Engineer: The target is human Mucin-6 (MUC6).

Target sequence: GHCSLEGGSFVTTFDARPYRFHGTCTYILLQSPQLPEDGALMAVYDKSGVSHSETSLVAVVYLSRQDKIVISQDEVVTNNGEAKWLPYKTRNITVFRQTSTHLQMATSFGLELVVQLRPIFQAYVTVGPQFRGQTRGLCGNFNGDTTDDFTTSMGIAEGTASLFVDSWRAGNCPAALERETDPCS

Starting binder: DIREEVKKLLEEARKLIEEAKKAGDLEAVRLLFEAVWTLILALKTGDPEKISEALLKVSEALIEAAEKLGDPEAVEKLLEAQELLRKALEENNPELIKEAIKLIKEAAELLG

The two are predicted to dock like this:
Amino acid sequence: GHCSLEGGSFVTTFDARPYRFHGTCTYILLQSPQLPEDGALMAVYDKSGVSHSETSLVAVVYLSRQDKIVISQDEVVTNNGEAKWLPYKTRNITVFRQTSTHLQMATSFGLELVVQLRPIFQAYVTVGPQFRGQTRGLCGNFNGDTTDDFTTSMGIAEGTASLFVDSWRAGNCPAALERETDPCS
Amino acid sequence: DIREEVKKLLEEARKLIEEAKKAGDLEAVRLLFEAVWTLILALKTGDPEKISEALLKVSEALIEAAEKLGDPEAVEKLLEAQELLRKALEENNPELIKEAIKLIKEAAELLG
Repeated sequence: GHCSLEGGSFVTTFDARPYRFHGTCTYILLQSPQLPEDGALMAVYDKSGVSHSETSLVAVVYLSRQDKIVISQDEVVTNNGEAKWLPYKTRNITVFRQTSTHLQMATSFGLELVVQLRPIFQAYVTVGPQFRGQTRGLCGNFNGDTTDDFTTSMGIAEGTASLFVDSWRAGNCPAALERETDPCS
Repeated sequence: DIREEVKKLLEEARKLIEEAKKAGDLEAVRLLFEAVWTLILALKTGDPEKISEALLKVSEALIEAAEKLGDPEAVEKLLEAQELLRKALEENNPELIKEAIKLIKEAAELLG
């Protein structure tokens, strides 16, 4: 399964459903029982500095009970707040420079992350077949059906990307007026 | 009846997720999202065993939050809820599940 986070806040889910959103927050990309130590992959978006409606990916975070690995657009990789020299290896995770413009996080549990640092900060998430039907977050549920990829964190399938993306916010974000849009509106 | 009590607990958990986001507590948010999802899936099955297992997971997430806040009353309620859930699983007794949910809701209210 492949999920991509490309310029202009474009996302393509594991089921190949494309969408775009405008947000400045940390979001859950992927949680699954296949990720050890209650792991989650998260994406951080911020304003691109041109227009307040334009946002772009600025970091990717893998968080578990053991690790908090951050790969940010400033090209620094940290784990639990400490900068790490590449290649960096834990028991189950290796982070290395694939090319002058790309970093890769490879794992023993079927998750692979490739981060393009330049010219635009982008991320590509690959999961093995064991993840099928067992994912949730911005990358969707990987069940072969695009109609329910917009399932919110409370288990409700939505027809619009904005309500779905909003439900997966995991950080303290400036209120985007809330729209209040969430099922109450 | 258990279904309605679980739905009330999910609303309390949603409030705690919002508080964790405001506090910048990414660990709490991660664990609560996982626990809430597990409970939602269990509720769809209607299986008391799966609901009990999911409630044990919710209790674990809340214990971690309660320990960070230094709230021993919330921790005690959550530990008691876990004992009731384990007993409910052994005895196949859904009334113990209702008692456990009440304790978990009370602990969540103390933390929010």

Analyst: Every structure and binding effect we discuss is predicted by computation, not measured.

Engineer: What does E34Y/K44L do? The binder's Glu34 rests against the target's like-charged Asp38, and Lys44 grazes target Gly155.

Analyst: The modelled interface deteriorates sharply. No reliable pose emerges, so contacts cannot explain the loss or single out either change.

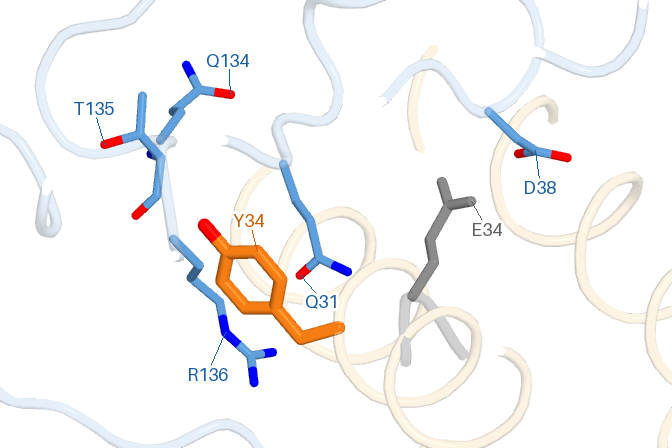
E34Y near target Asp38 and Arg136, with the old side chain gray, the new one orange and target residues blue. Only one of the repeated predictions is pictured each time, with dashes for its possible hydrogen bonds; the description keeps to bonds found in a majority of the models.

Engineer: And L41E/L62F? Neither leucine keeps contact with the target.

Analyst: The modelled interface improves greatly, making this the baseline. Neither new residue keeps contact either, but binder Trp37 trades several neighbors for target Pro33, and binder Glu60 forms a salt bridge with target Arg65. The benefit is presumably indirect.

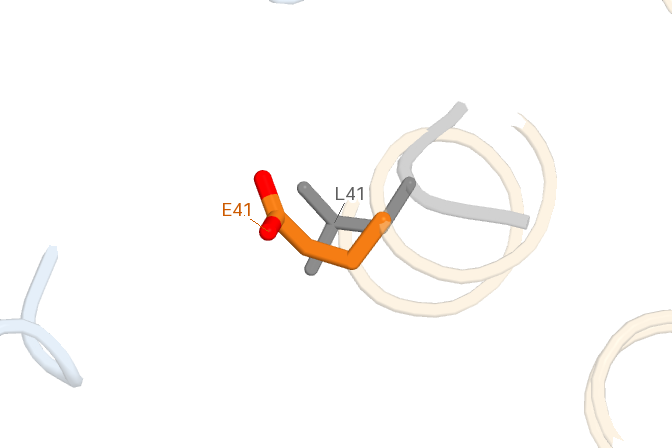
L41E, with no target residue close enough to draw.

Engineer: How about I40F/F62L? Binder Ile40 leans on target Met154, while Phe62 has no steady partner.

Analyst: There is a large deterioration. Phe40 still meets Met154, but binder Phe33 loses target Ala170. The larger ring may unsettle the fit, though its effect is mixed with the reversion's.

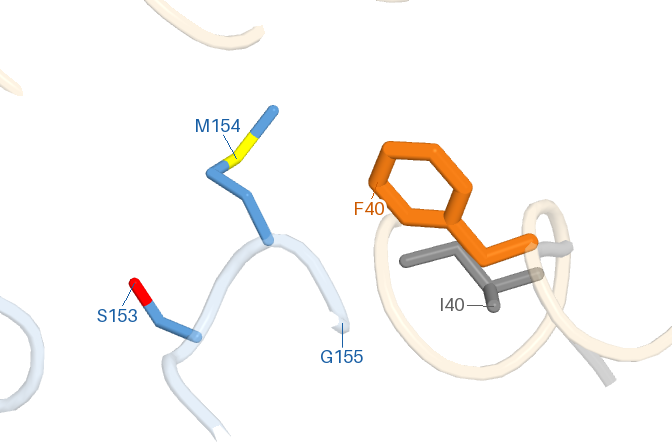
I40F beside target Ser153, Met154 and Gly155.

Engineer: V29I/F62L pairs that reversion with a change to binder Val29, which touches target Ala170.

Analyst: The modelled interface deteriorates. Ile29 keeps Ala170, but binder Lys21 loses both that residue and its hydrogen bond to the backbone of target Arg169. The extra carbon may crowd this loop.

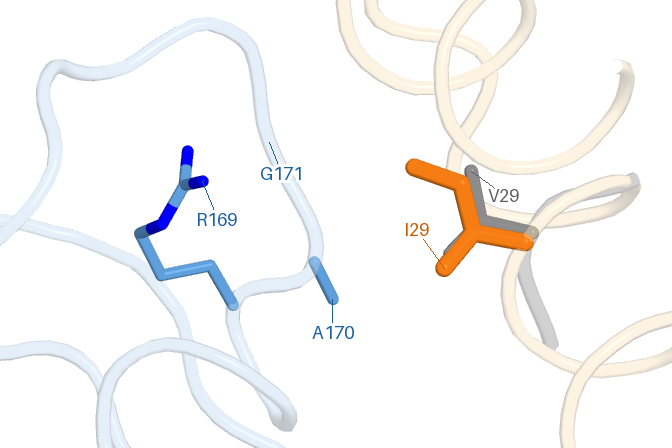
V29I beside target Arg169, Ala170 and Gly171.

Engineer: What about L10M/K21W? Binder Leu10 brushes target Met154, while Lys21 bonds to that Arg169 backbone and lies against target Ala170 and Gly171.

Analyst: It deteriorates severely, leaving no trustworthy pose. Losing lysine's hydrogen bond is a plausible cause, but there are no contacts to check.

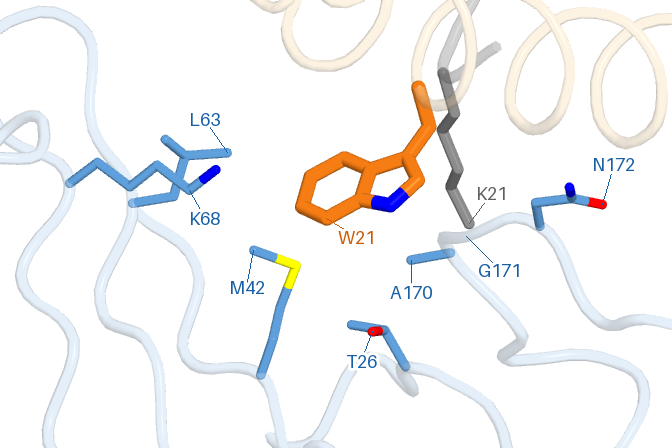
K21W, with the old binder laid onto the new pose, near target Met42, Leu63 and Ala170.

Engineer: And K22R/F62L? The binder's Lys22 only just reaches target Asn172.

Analyst: This variant's interface deteriorates. Arg22 makes a backbone hydrogen bond to Asn172, and target Arg65 switches its salt bridge from binder Glu60 to Glu64. Neither clearly explains the loss.

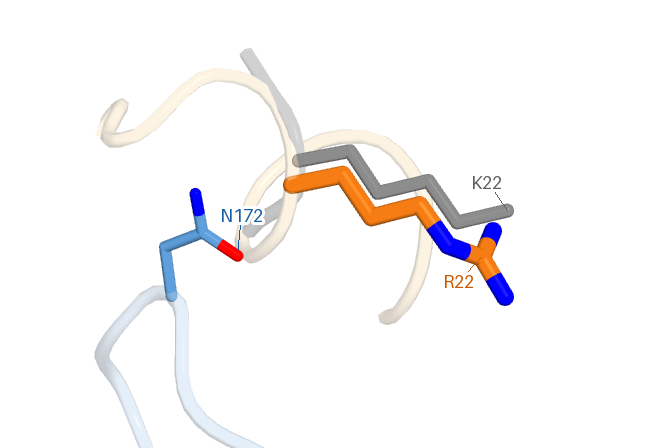
K22R beside target Asn172.

Engineer: In A13S/E27Q, binder Ala13 has no lasting target contact, and Glu27 skims target Leu63 and Ser64. What happens?

Analyst: The modelled interface improves slightly, and both changes join the baseline. Ser13 stays out of contact, while Gln27 settles against Leu63 and hydrogen-bonds to Ser64's backbone. An amide can donate a hydrogen bond where glutamate cannot, which may help, although the changes are not separated.

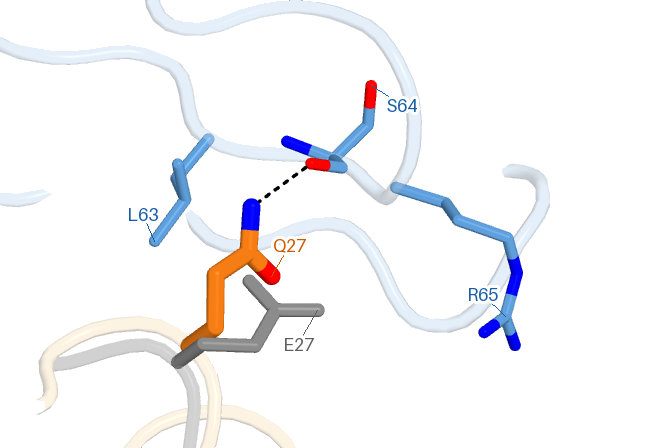
E27Q beside target Leu63, Ser64 and Arg65.

Engineer: What of L10I/E34Q/F62L? Binder Leu10 still brushes target Met154, and Glu34 lies against target Asp38 while salt-bridging target Arg136.

Analyst: The modelled interface holds about level, so the baseline stays. Ile10 still brushes Met154, Gln34 keeps Asp38, and binder Trp37 gains target Gln31, Ser32 and Thr135. Removing the charge ends both a repulsion and a salt bridge, which may cancel out.

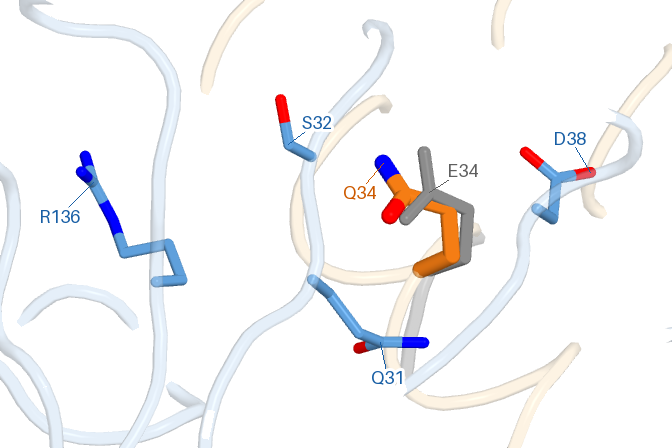
E34Q near target Gln31, Ser32, Asp38 and Arg136.

Engineer: E34N/F62L puts a shorter amide between the same target residues, Asp38 and Arg136.

Analyst: The result is essentially unchanged, and the variant is not kept. Binder Asn34 hydrogen-bonds to both, perhaps just making up for the lost salt bridge.

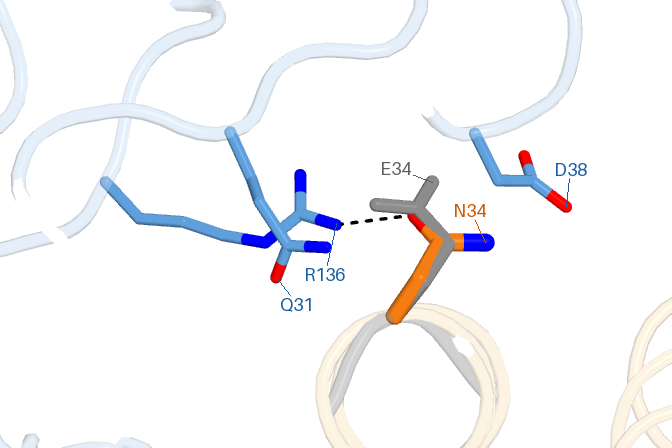
E34N near target Gln31, Asp38 and Arg136.

Engineer: And S13A/Q27R/F62L? Of these binder residues, only Gln27 engages the target, through Leu63 and the Ser64 backbone.

Analyst: Here the modelled interface deteriorates. Arg27 touches target Leu63 and Arg65 without bonding to Ser64, and binder Leu26 and Arg30 lose Leu63. A positive charge beside Arg65 may be unwelcome, though the reversions could contribute.

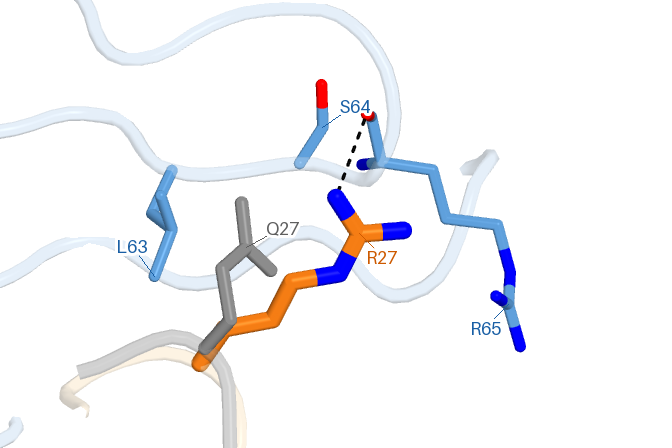
Q27R beside target Leu63, Ser64 and Arg65.

Engineer: How does L10I/E34Q/T38M/V58L fare? Binder Leu10 grazes target Met154, Glu34 meets target Asp38 and Arg136, and binder Thr38 and Val58 lack steady partners.

Analyst: It improves slightly, and all four changes carry forward. Gln34 keeps Asp38, and binder Trp37 again adds target Gln31, Ser32 and Thr135. Those gains also appeared without improvement earlier, so Met38 and Leu58 may help indirectly, despite making no steady target contact.

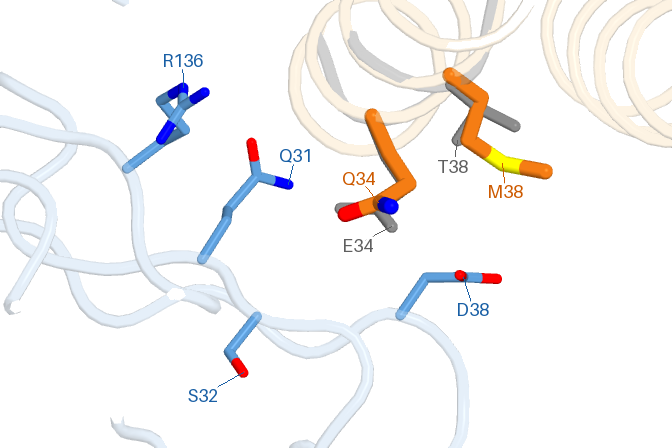
E34Q and T38M near target Gln31, Ser32, Asp38 and Arg136.

Engineer: What about W37Y alone? Binder Trp37 spans the target's Gln31 to Pro33 and Gln134 to Arg136.

Analyst: The modelled interface deteriorates. Tyr37 retains only Arg136, and a new hydrogen bond from binder Gln34 to that arginine does not compensate. The smaller ring apparently cannot bridge both loops.

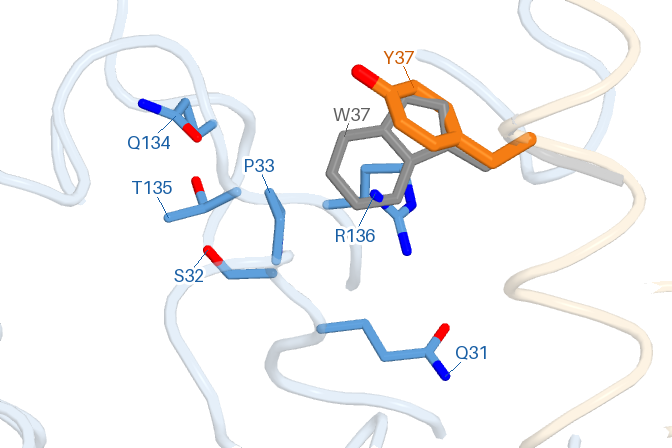
W37Y among target Gln31 to Pro33 and Gln134 to Arg136.

Engineer: And F62L alone? Binder Phe62 still has no consistent target contact.

Analyst: The modelled interface is about the same, and Phe62 stays. Leu62 makes no steady contact either. This suggests that L41E drove the early gain, and that the changes accompanying F62L caused the losses, although those baselines differed.

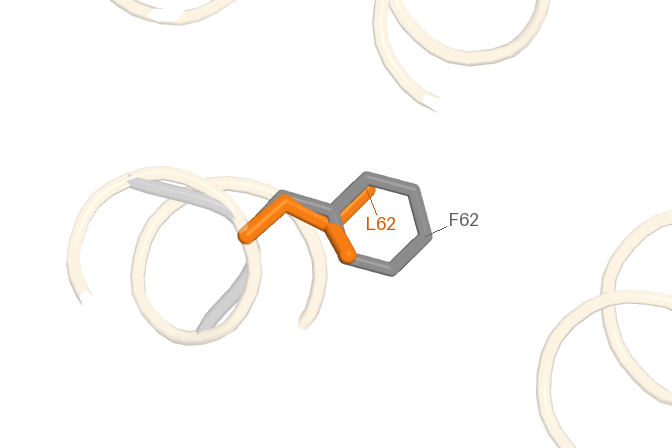
F62L, with no target residue near enough to show.

Engineer: What does K21W/I40Y do? Binder Lys21 holds the target's Arg169 to Gly171 loop, and Ile40 rests on target Met154.

Analyst: A steep deterioration follows. Trp21 lies along the loop but lacks the backbone hydrogen bond. Tyr40 leaves Met154 and bonds to target Gly155's backbone, while binder Leu26 loses target Met42 and Ala170. Bulky rings seem ill-suited to both positions, though neither change is isolated.

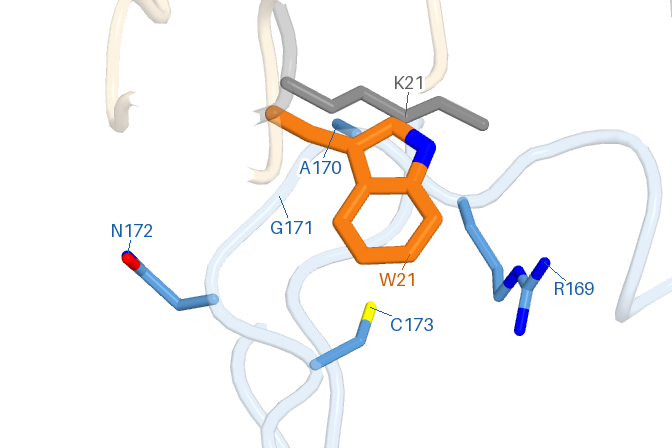
K21W along target Arg169 to Cys173.

Engineer: Which design comes out best overall?

Analyst: The one carrying L10I/A13S/E27Q/E34Q/T38M/L41E/V58L/L62F, whose modelled interface is confidently predicted and greatly improved over the start.

Final binder: DIREEVKKLIEESRKLIEEAKKAGDLQAVRLLFQAVWMLIEALKTGDPEKISEALLKLSEAFIEAAEKLGDPEAVEKLLEAQELLRKALEENNPELIKEAIKLIKEAAELLG

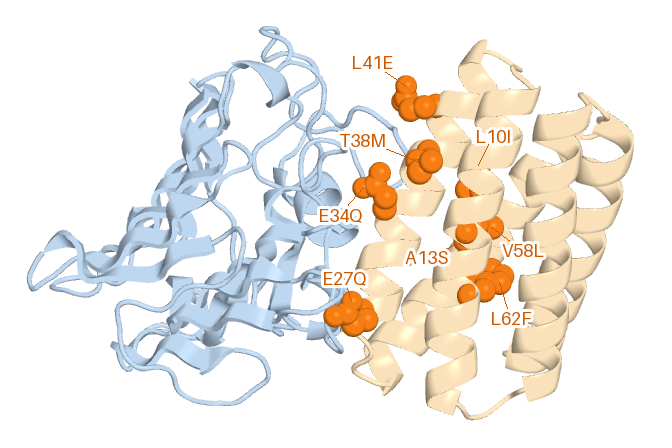
The final complex, with the target pale blue, the binder pale orange and side chains that differ from the start as orange spheres.

Engineer: So what does this target want from a binder?

Analyst: The predictions favor an interface carried by the binder's second helix. Tryptophan at 37, spanning two target loops, has the most direct support. Binder Leu26, Val29 and Phe33 supply hydrophobic contact with target Met42, Ala170 and Trp168 respectively, while binder Val36 and Ile40 cover target Met154.

Around them, the binder's Lys21, Gln27 and Arg30 hydrogen-bond to the target's backbone, and its Lys57 and Glu60 pair with target Asp38 and Arg65. Binder position 34 accepts glutamate or an amide, and glutamate at 41 appears helpful without steady contact.

On the binder, the predictions discourage tyrosine at 37. Less certainly, because these changes came with others, they also disfavor aromatic rings at 21, 34 and 40, isoleucine at 29, and arginine at 22 or 27.